A minibinder against a bacterial HicB family antitoxin

The binder covered an exposed strand of the target, a type II toxin-antitoxin system HicB family antitoxin, together with the helical surface beside it. The site offered backbone groups for strand pairing, a hydrophobic patch, and polar and charged side chains around the rim.

The target sequence was: MASTMQLTAIIEREGAEYISICPELDIASQGATIEKACDNLQEAIELFFETADSSEIATRLHDEVFVTRVEVAVGRDLCRLLGDHGFEVVGSVAATRSCRSGQQAPP

The starting binder, 71 residues long, was: MLREFPVRLFFKDGSTIDLSFLAESSEEAERKVIEYIRRNGLKNVKAFSYPMYGRRLRYVPEERIEKLLNQ

The two are predicted to dock like this:
Amino acid sequence: MASTMQLTAIIEREGAEYISICPELDIASQGATIEKACDNLQEAIELFFETADSSEIATRLHDEVFVTRVEVAVGRDLCRLLGDHGFEVVGSVAATRSCRSGQQAPP
Amino acid sequence: MLREFPVRLFFKDGSTIDLSFLAESSEEAERKVIEYIRRNGLKNVKAFSYPMYGRRLRYVPEERIEKLLNQ
């Protein structure tokens, strides 16, 4: 009976497809939908664990991964550009879209 | 600039093949892997992996392999 564990998936749109990235292992995959990109990333990670030796796993594995948001100050021209790409201003600064299921560090 | 791309093919029976391709980009390396699969008539390839920028490995799933083989 196999145990399960959770790893981080970061999804980004790239052209007509979605790229999925696992930061704990620096492994990526892709799919035509967010669901497909996630499913393919899961498969990629399982293949990696099935075929990599302990040395490769230890070398690649990051013990702690934190996903958070940062506020940045931007000028008026960049605010317009960012707005055209779906970002919204938060107070006097632009905000970015965040990963909804990111791993957070303890304070 | 040409560089070496180590590639691993994963077959449905659990076996793997390690290859290396000279290419100027990861996109070219991917195309060379697809041509290798086509030219050698390889069947039952579940996925393959190749390096991207930095330490990142990209895994190409079966449906993308099939799509690329049909181009």

All structures were computed, and every effect on binding was inferred from those models rather than measured.

At the start, the binder's fourth strand paired with the target through backbone hydrogen bonds, from Leu57 to target Asp26 and Ala28 and from Tyr59 to target Ala28. The Tyr59 ring lay among the target's Ile27, Ala44, Leu47 and Phe48. Each design below was made from the running best and compared with it.

Swapping in leucine in place of Ile17 and leucine in place of Pro61 was predicted to make a stronger binder. Position 17 had no steady target contact either way. At the end of the fourth strand, Pro61 had rested against target Asn40, and leucine reached Glu43 as well, while the binder's Glu63 traded a hydrogen bond to target Asn40 for a salt bridge with Lys36. Wider coverage of the target helix was a plausible reason, though neither mutation was tried alone. Both were carried into the new running best.

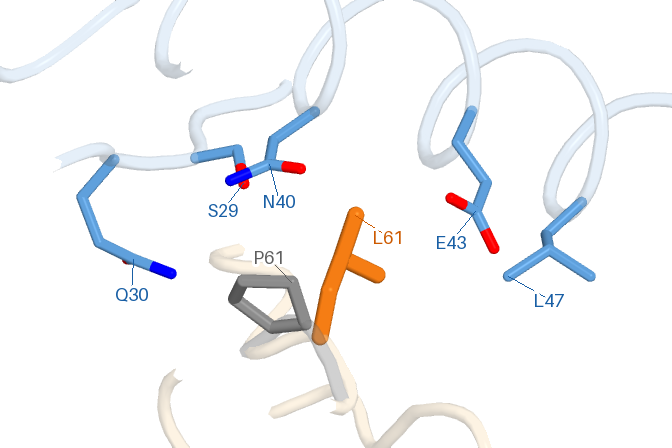
Leucine (orange) in place of Pro61 (gray), with target residues in blue, including Asn40, Glu43 and Leu47. The close-ups each come from a single predicted structure, whose polar contacts are dashed; the text goes by what most predictions agree on, which may be fewer bonds.

Given phenylalanine in place of Arg55 and glutamine in place of Glu63, the binder was expected to bind worse. Arg55, in the loop before the fourth strand, had hydrogen bonded to the backbone of target Thr59, which phenylalanine could not do, although the backbone bond to target Arg60 survived. In the second helix, neutral Gln63 gave up the salt bridge with target Lys36. Either loss could have mattered, and a new salt bridge from binder Arg56 to target Asp26 apparently did not compensate.

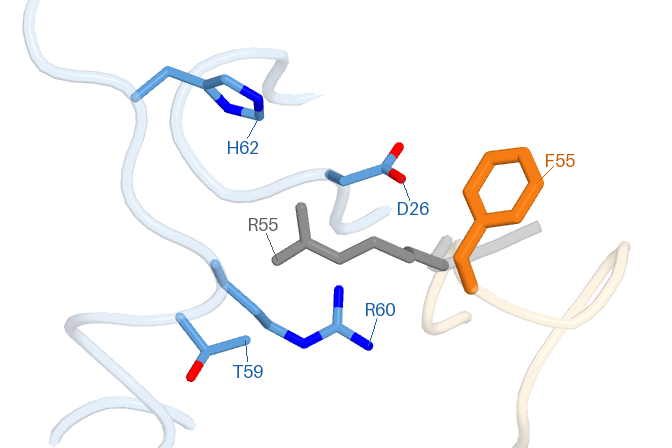
Phenylalanine in place of Arg55, near target Asp26, Thr59 and Arg60.

What asparagine in place of Arg58 did, basically, was boost predicted binding. Both residues hydrogen bonded from the fourth strand to target Gln30, so the contacts did not explain the gain. A short amide may have made that bond with less flexibility to give up than a long arginine. This design became the running best.

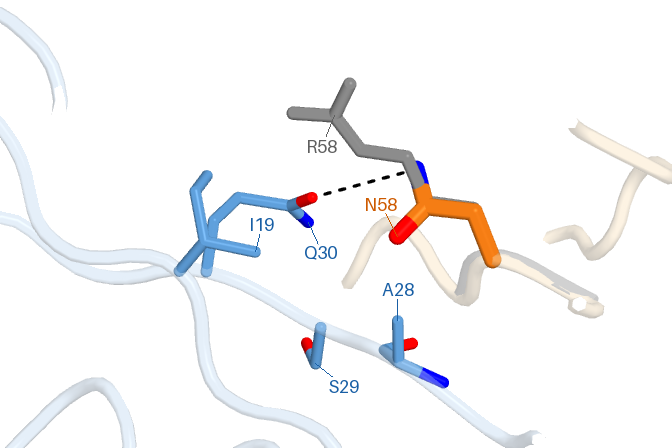
Asparagine in place of Arg58, near target Ala28, Ser29 and Gln30.

Swapping in alanine in place of Arg56 left a far weaker binder in the prediction. Arginine had lain across target Ile21 and Ala28 at the start of the fourth strand, whereas alanine only grazed Asp26, Ala28 and Arg60. The neighboring binder Arg55 also lost its bond to target Thr59. A methyl group was probably too small to support this end of the interface, and Arg56 stayed.

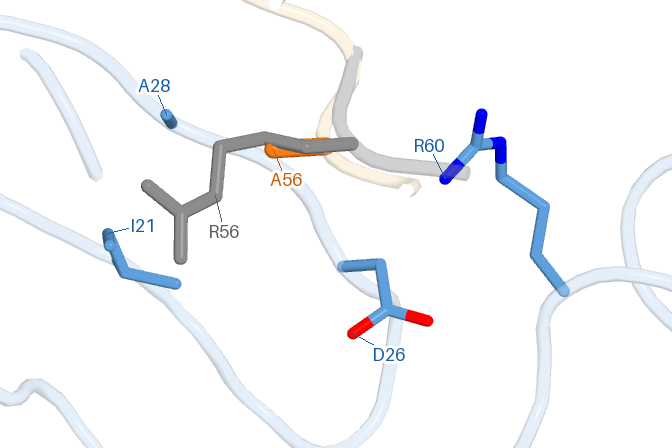
Alanine in place of Arg56, near target Ile21, Asp26, Ala28 and Arg60.

With aspartate in place of Glu63, the binder was predicted to bind better. Glutamate had formed a salt bridge with target Lys36; the shorter acid nestled against that lysine and hydrogen bonded to target Asn40. Engaging both helix residues seemed to outweigh losing the salt bridge and a contact between binder Leu57 and target Arg60. Asp63 joined the running best.

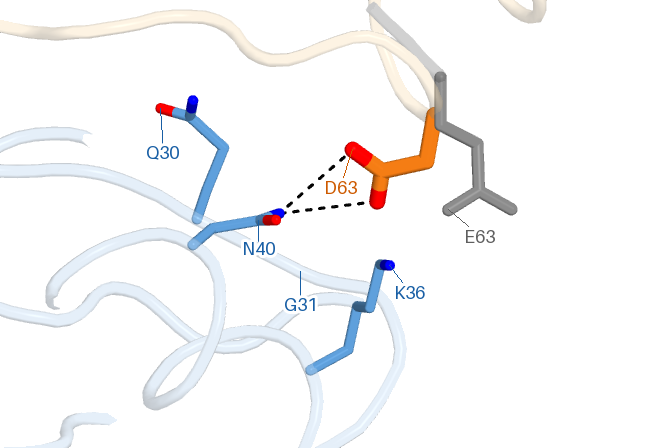
Aspartate in place of Glu63, near target Lys36 and Asn40.

What tyrosine in place of Arg55 did was reduce predicted binding. Like phenylalanine, it kept the backbone bond to target Arg60 and lost the bond to Thr59, and binder Arg56 again formed a salt bridge with target Asp26. With no second mutation involved, this suggested that arginine's long reach to the target backbone was useful and that a ring, even with a hydroxyl, was a poor substitute.

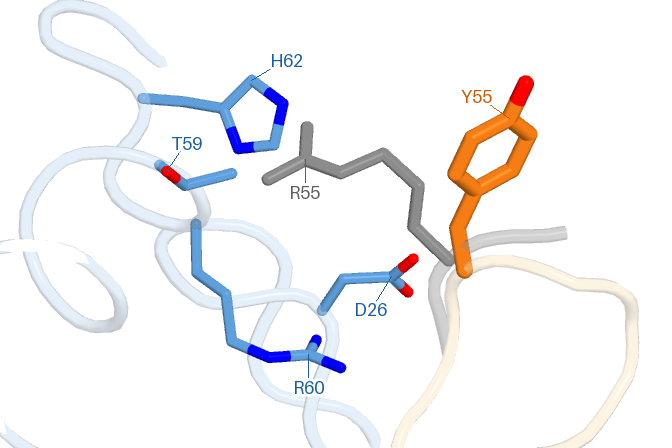
Tyrosine in place of Arg55, near target Asp26, Thr59 and Arg60.

Swapping in isoleucine in place of Phe10 gave an about equally good binder in the model. From the first strand, either side chain touched target Leu47 and Thr51. Binder Tyr59 lost contact with Leu47, while binder Lys46 and Thr16 met Leu47 and Thr51 respectively, so the patch seemed to stay covered. The running best kept Phe10.

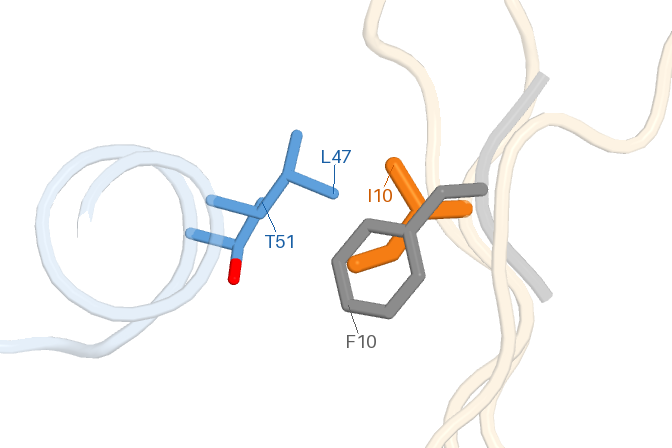
Isoleucine in place of Phe10, near target Leu47 and Thr51.

Given lysine in place of Arg8, the binder was expected to bind much as before. This first-strand arginine had only brushed target Thr51, and lysine made no steady contact, consistent with a peripheral position. Binder Tyr59 also lost contact with target Phe48, at no evident cost. The mutation was not kept.

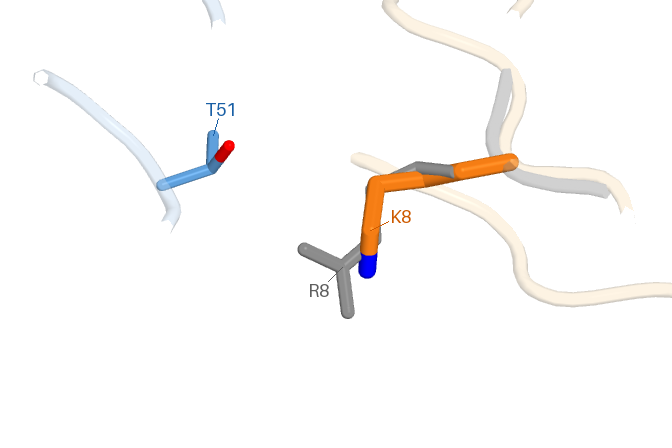
Lysine in place of Arg8, near target Thr51.

What valine in place of Phe10 did, basically, was leave predicted binding as it was. The smaller side chain reached target Thr51 but no longer Leu47. Neighbors shifted much as they had with isoleucine, and binder Arg8 gained a salt bridge with target Glu56, which may have offset the loss. The running best was unchanged.

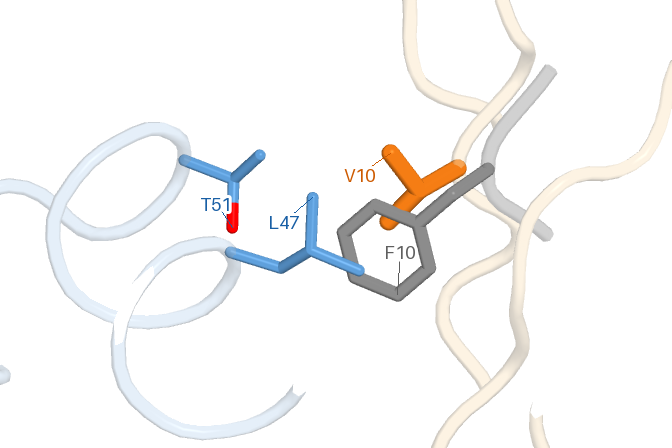
Valine in place of Phe10, near target Leu47 and Thr51.

Swapping in valine in place of Phe10 together with isoleucine in place of Arg56 left predicted binding about the same. Valine behaved as it had alone. Ile56 leaned against target Asp26 instead of Ile21 and Ala28, and the bond from binder Arg55 to target Thr59 held. Set beside the alanine result, this suggested that position 56 needed bulk more than charge. Neither mutation was carried forward.

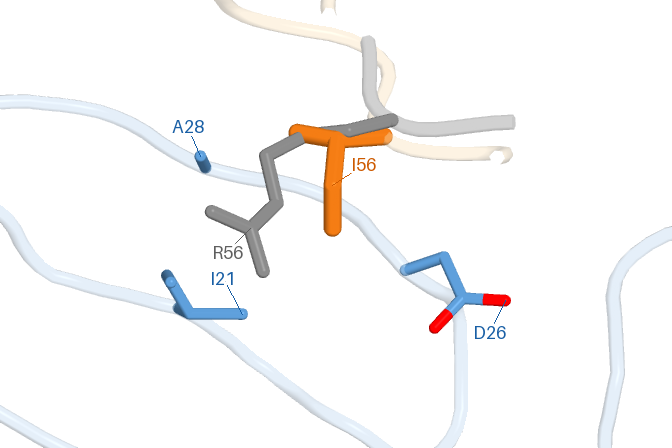
Isoleucine in place of Arg56, near target Ile21, Asp26 and Ala28.

With proline in place of Asn58, the binder was predicted to bind far worse. The hydrogen bond to target Gln30 vanished, leaving only a glancing contact with Ala28, and binder Tyr59 lost its own backbone bond to Gln30. Proline has no polar side chain and fits poorly within a strand, and either feature could have contributed.

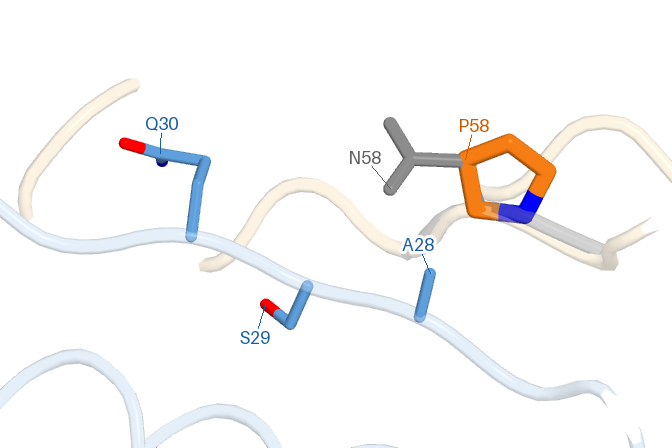
Proline in place of Asn58, near target Ala28, Ser29 and Gln30.

What isoleucine in place of Leu57 and glutamine in place of Tyr59 did together was sharply reduce predicted binding. The complex could no longer be modelled with confidence, so no new contacts could be read. The original residues had carried the strand pairing, and tyrosine had filled the hydrophobic patch. Putting a polar amide there was a likely culprit, but the two mutations were not separated.

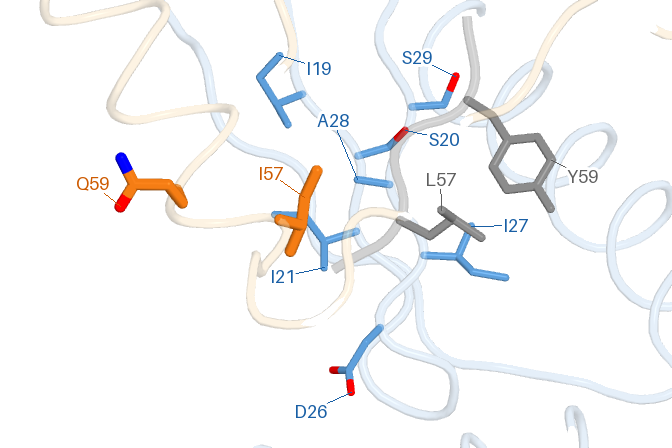
Glutamine in place of Tyr59 and isoleucine in place of Leu57, laid onto the earlier design's pose near target Asp26, Ile27, Ala28 and Ser29.

Swapping in lysine in place of Leu61 was predicted to make a far weaker binder. Lysine still lay against target Asn40 and Glu43 and even added a salt bridge with Glu43, so the contacts alone did not account for the drop. Perhaps shielding a charged group from water here cost more than the ion pair returned.

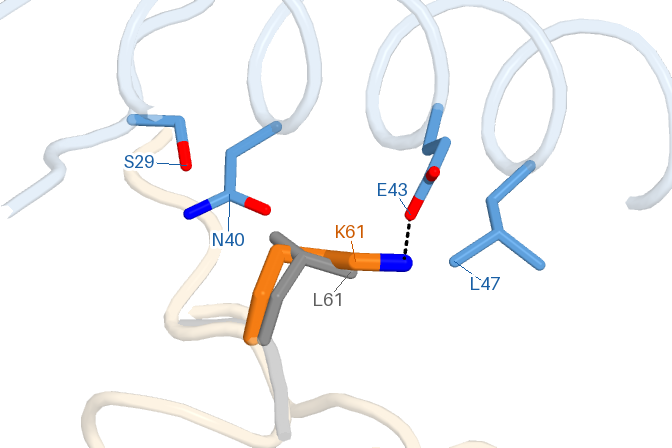
Lysine in place of Leu61, near target Asn40, Glu43 and Leu47.

Given alanine in place of Phe10, the binder was expected to bind about as well. Alanine scarcely reached target Leu47 and missed Thr51, but binder Thr16 met Thr51, Leu57 met target Phe48, and Arg8 paired with target Glu56. Neighbors again appeared to make up for a smaller side chain. Phe10 remained in the running best.

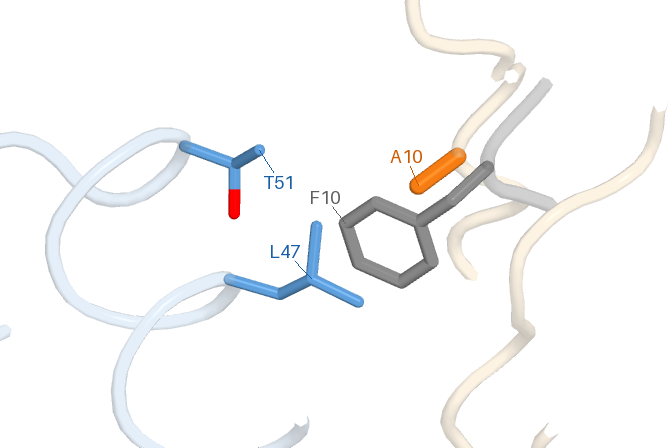
Alanine in place of Phe10, near target Leu47 and Thr51.

What serine in place of the binder's Ala47 did was leave predicted binding essentially unchanged. Both small residues, on the third strand, made only marginal contact with target Leu47, and the added hydroxyl found no partner on the target. It was not kept.

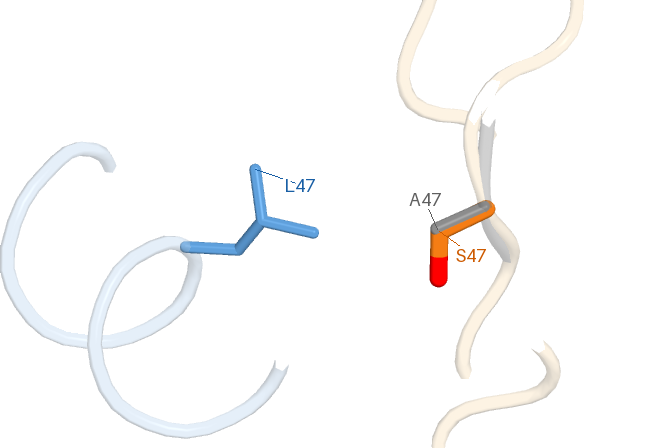
Serine in place of binder Ala47, near target Leu47.

Swapping in serine in place of Leu61 gave a far weaker predicted binder, with no reliable placement on the target. Leucine had covered target Asn40 and Glu43, which a small polar residue presumably could not do. Together with the lysine result, this pointed to a preference for nonpolar bulk, despite the polar neighbors.

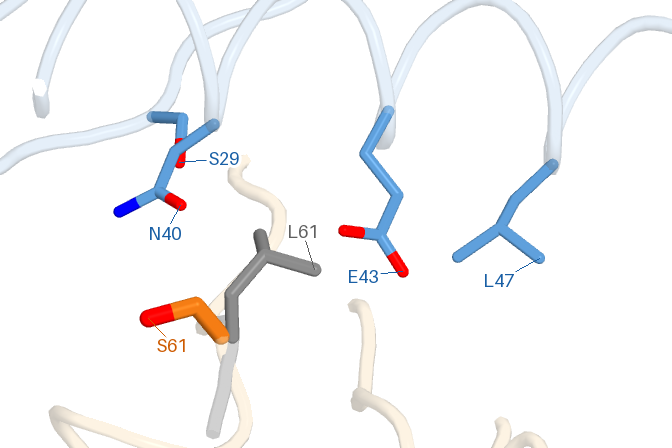
Serine in place of Leu61, laid onto the earlier design's pose near target Asn40, Glu43 and Leu47.

With leucine in place of Asn58, the binder was expected to bind far worse. Leucine settled against target Ala28 and Ser29 but could not hydrogen bond to Gln30, and binder Tyr59 again lost its backbone bond to that residue. Since leucine suits a strand well, the loss it shared with proline suggested that the polar link to Gln30 mattered.

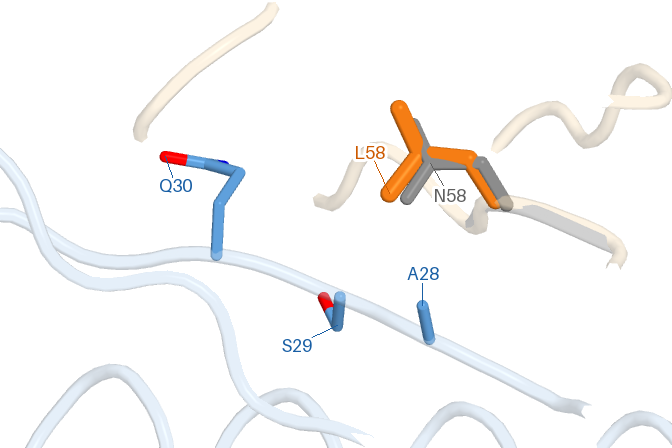
Leucine in place of Asn58, near target Ala28, Ser29 and Gln30.

What leucine in place of Asn58 and valine in place of Asp63 did together was greatly reduce predicted binding. The same bonds to target Gln30 were lost, Val63 held neither target Lys36 nor Asn40, and binder Arg55 came close to the like charge of target Arg60. Leu58 alone had already caused a large drop, so valine's share was unclear.

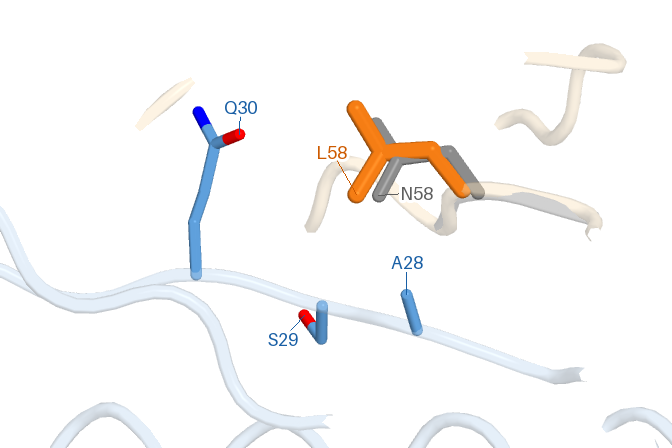
Leucine in place of Asn58 in the design with valine at 63, near target Ala28, Ser29 and Gln30.

The best design overall carried Leu17, Asn58, Leu61 and Asp63. It had a confidently modelled interface and was predicted to bind far better than the start.

Its sequence was: MLREFPVRLFFKDGSTLDLSFLAESSEEAERKVIEYIRRNGLKNVKAFSYPMYGRRLNYVLEDRIEKLLNQ

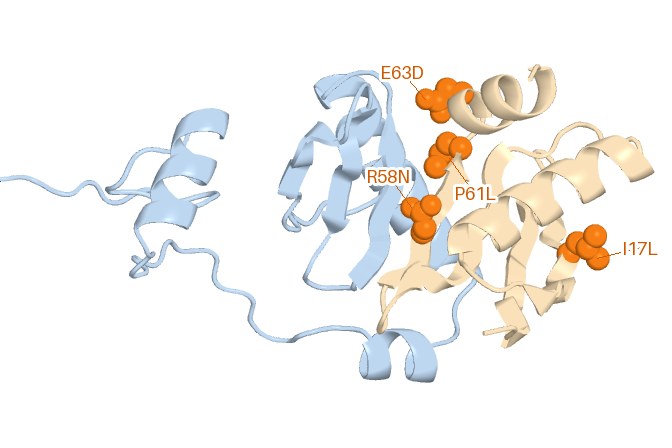
The whole final complex, with the target pale blue, the binder pale orange and side chains that differ from the start as orange spheres.

The predictions favored a binder that paired a strand with target Asp26 and Ala28 through Leu57 and Tyr59, with the tyrosine ring in the hydrophobic patch. Around that core they favored arginine at 55 to reach the target's Thr59 backbone, a sizeable side chain at 56, a short hydrogen-bonding amide at 58 for target Gln30, leucine at 61 over target Asn40 and Glu43, and aspartate at 63 beside target Lys36 and Asn40. Binder Arg64 and Lys67 formed salt bridges with target Glu17, though neither was varied, and positions 8, 10 and 47 tolerated the changes tried. The predictions argued against aromatic rings at 55, alanine at 56, proline or leucine at 58, lysine or serine at 61, and the combination of isoleucine at 57 with glutamine at 59.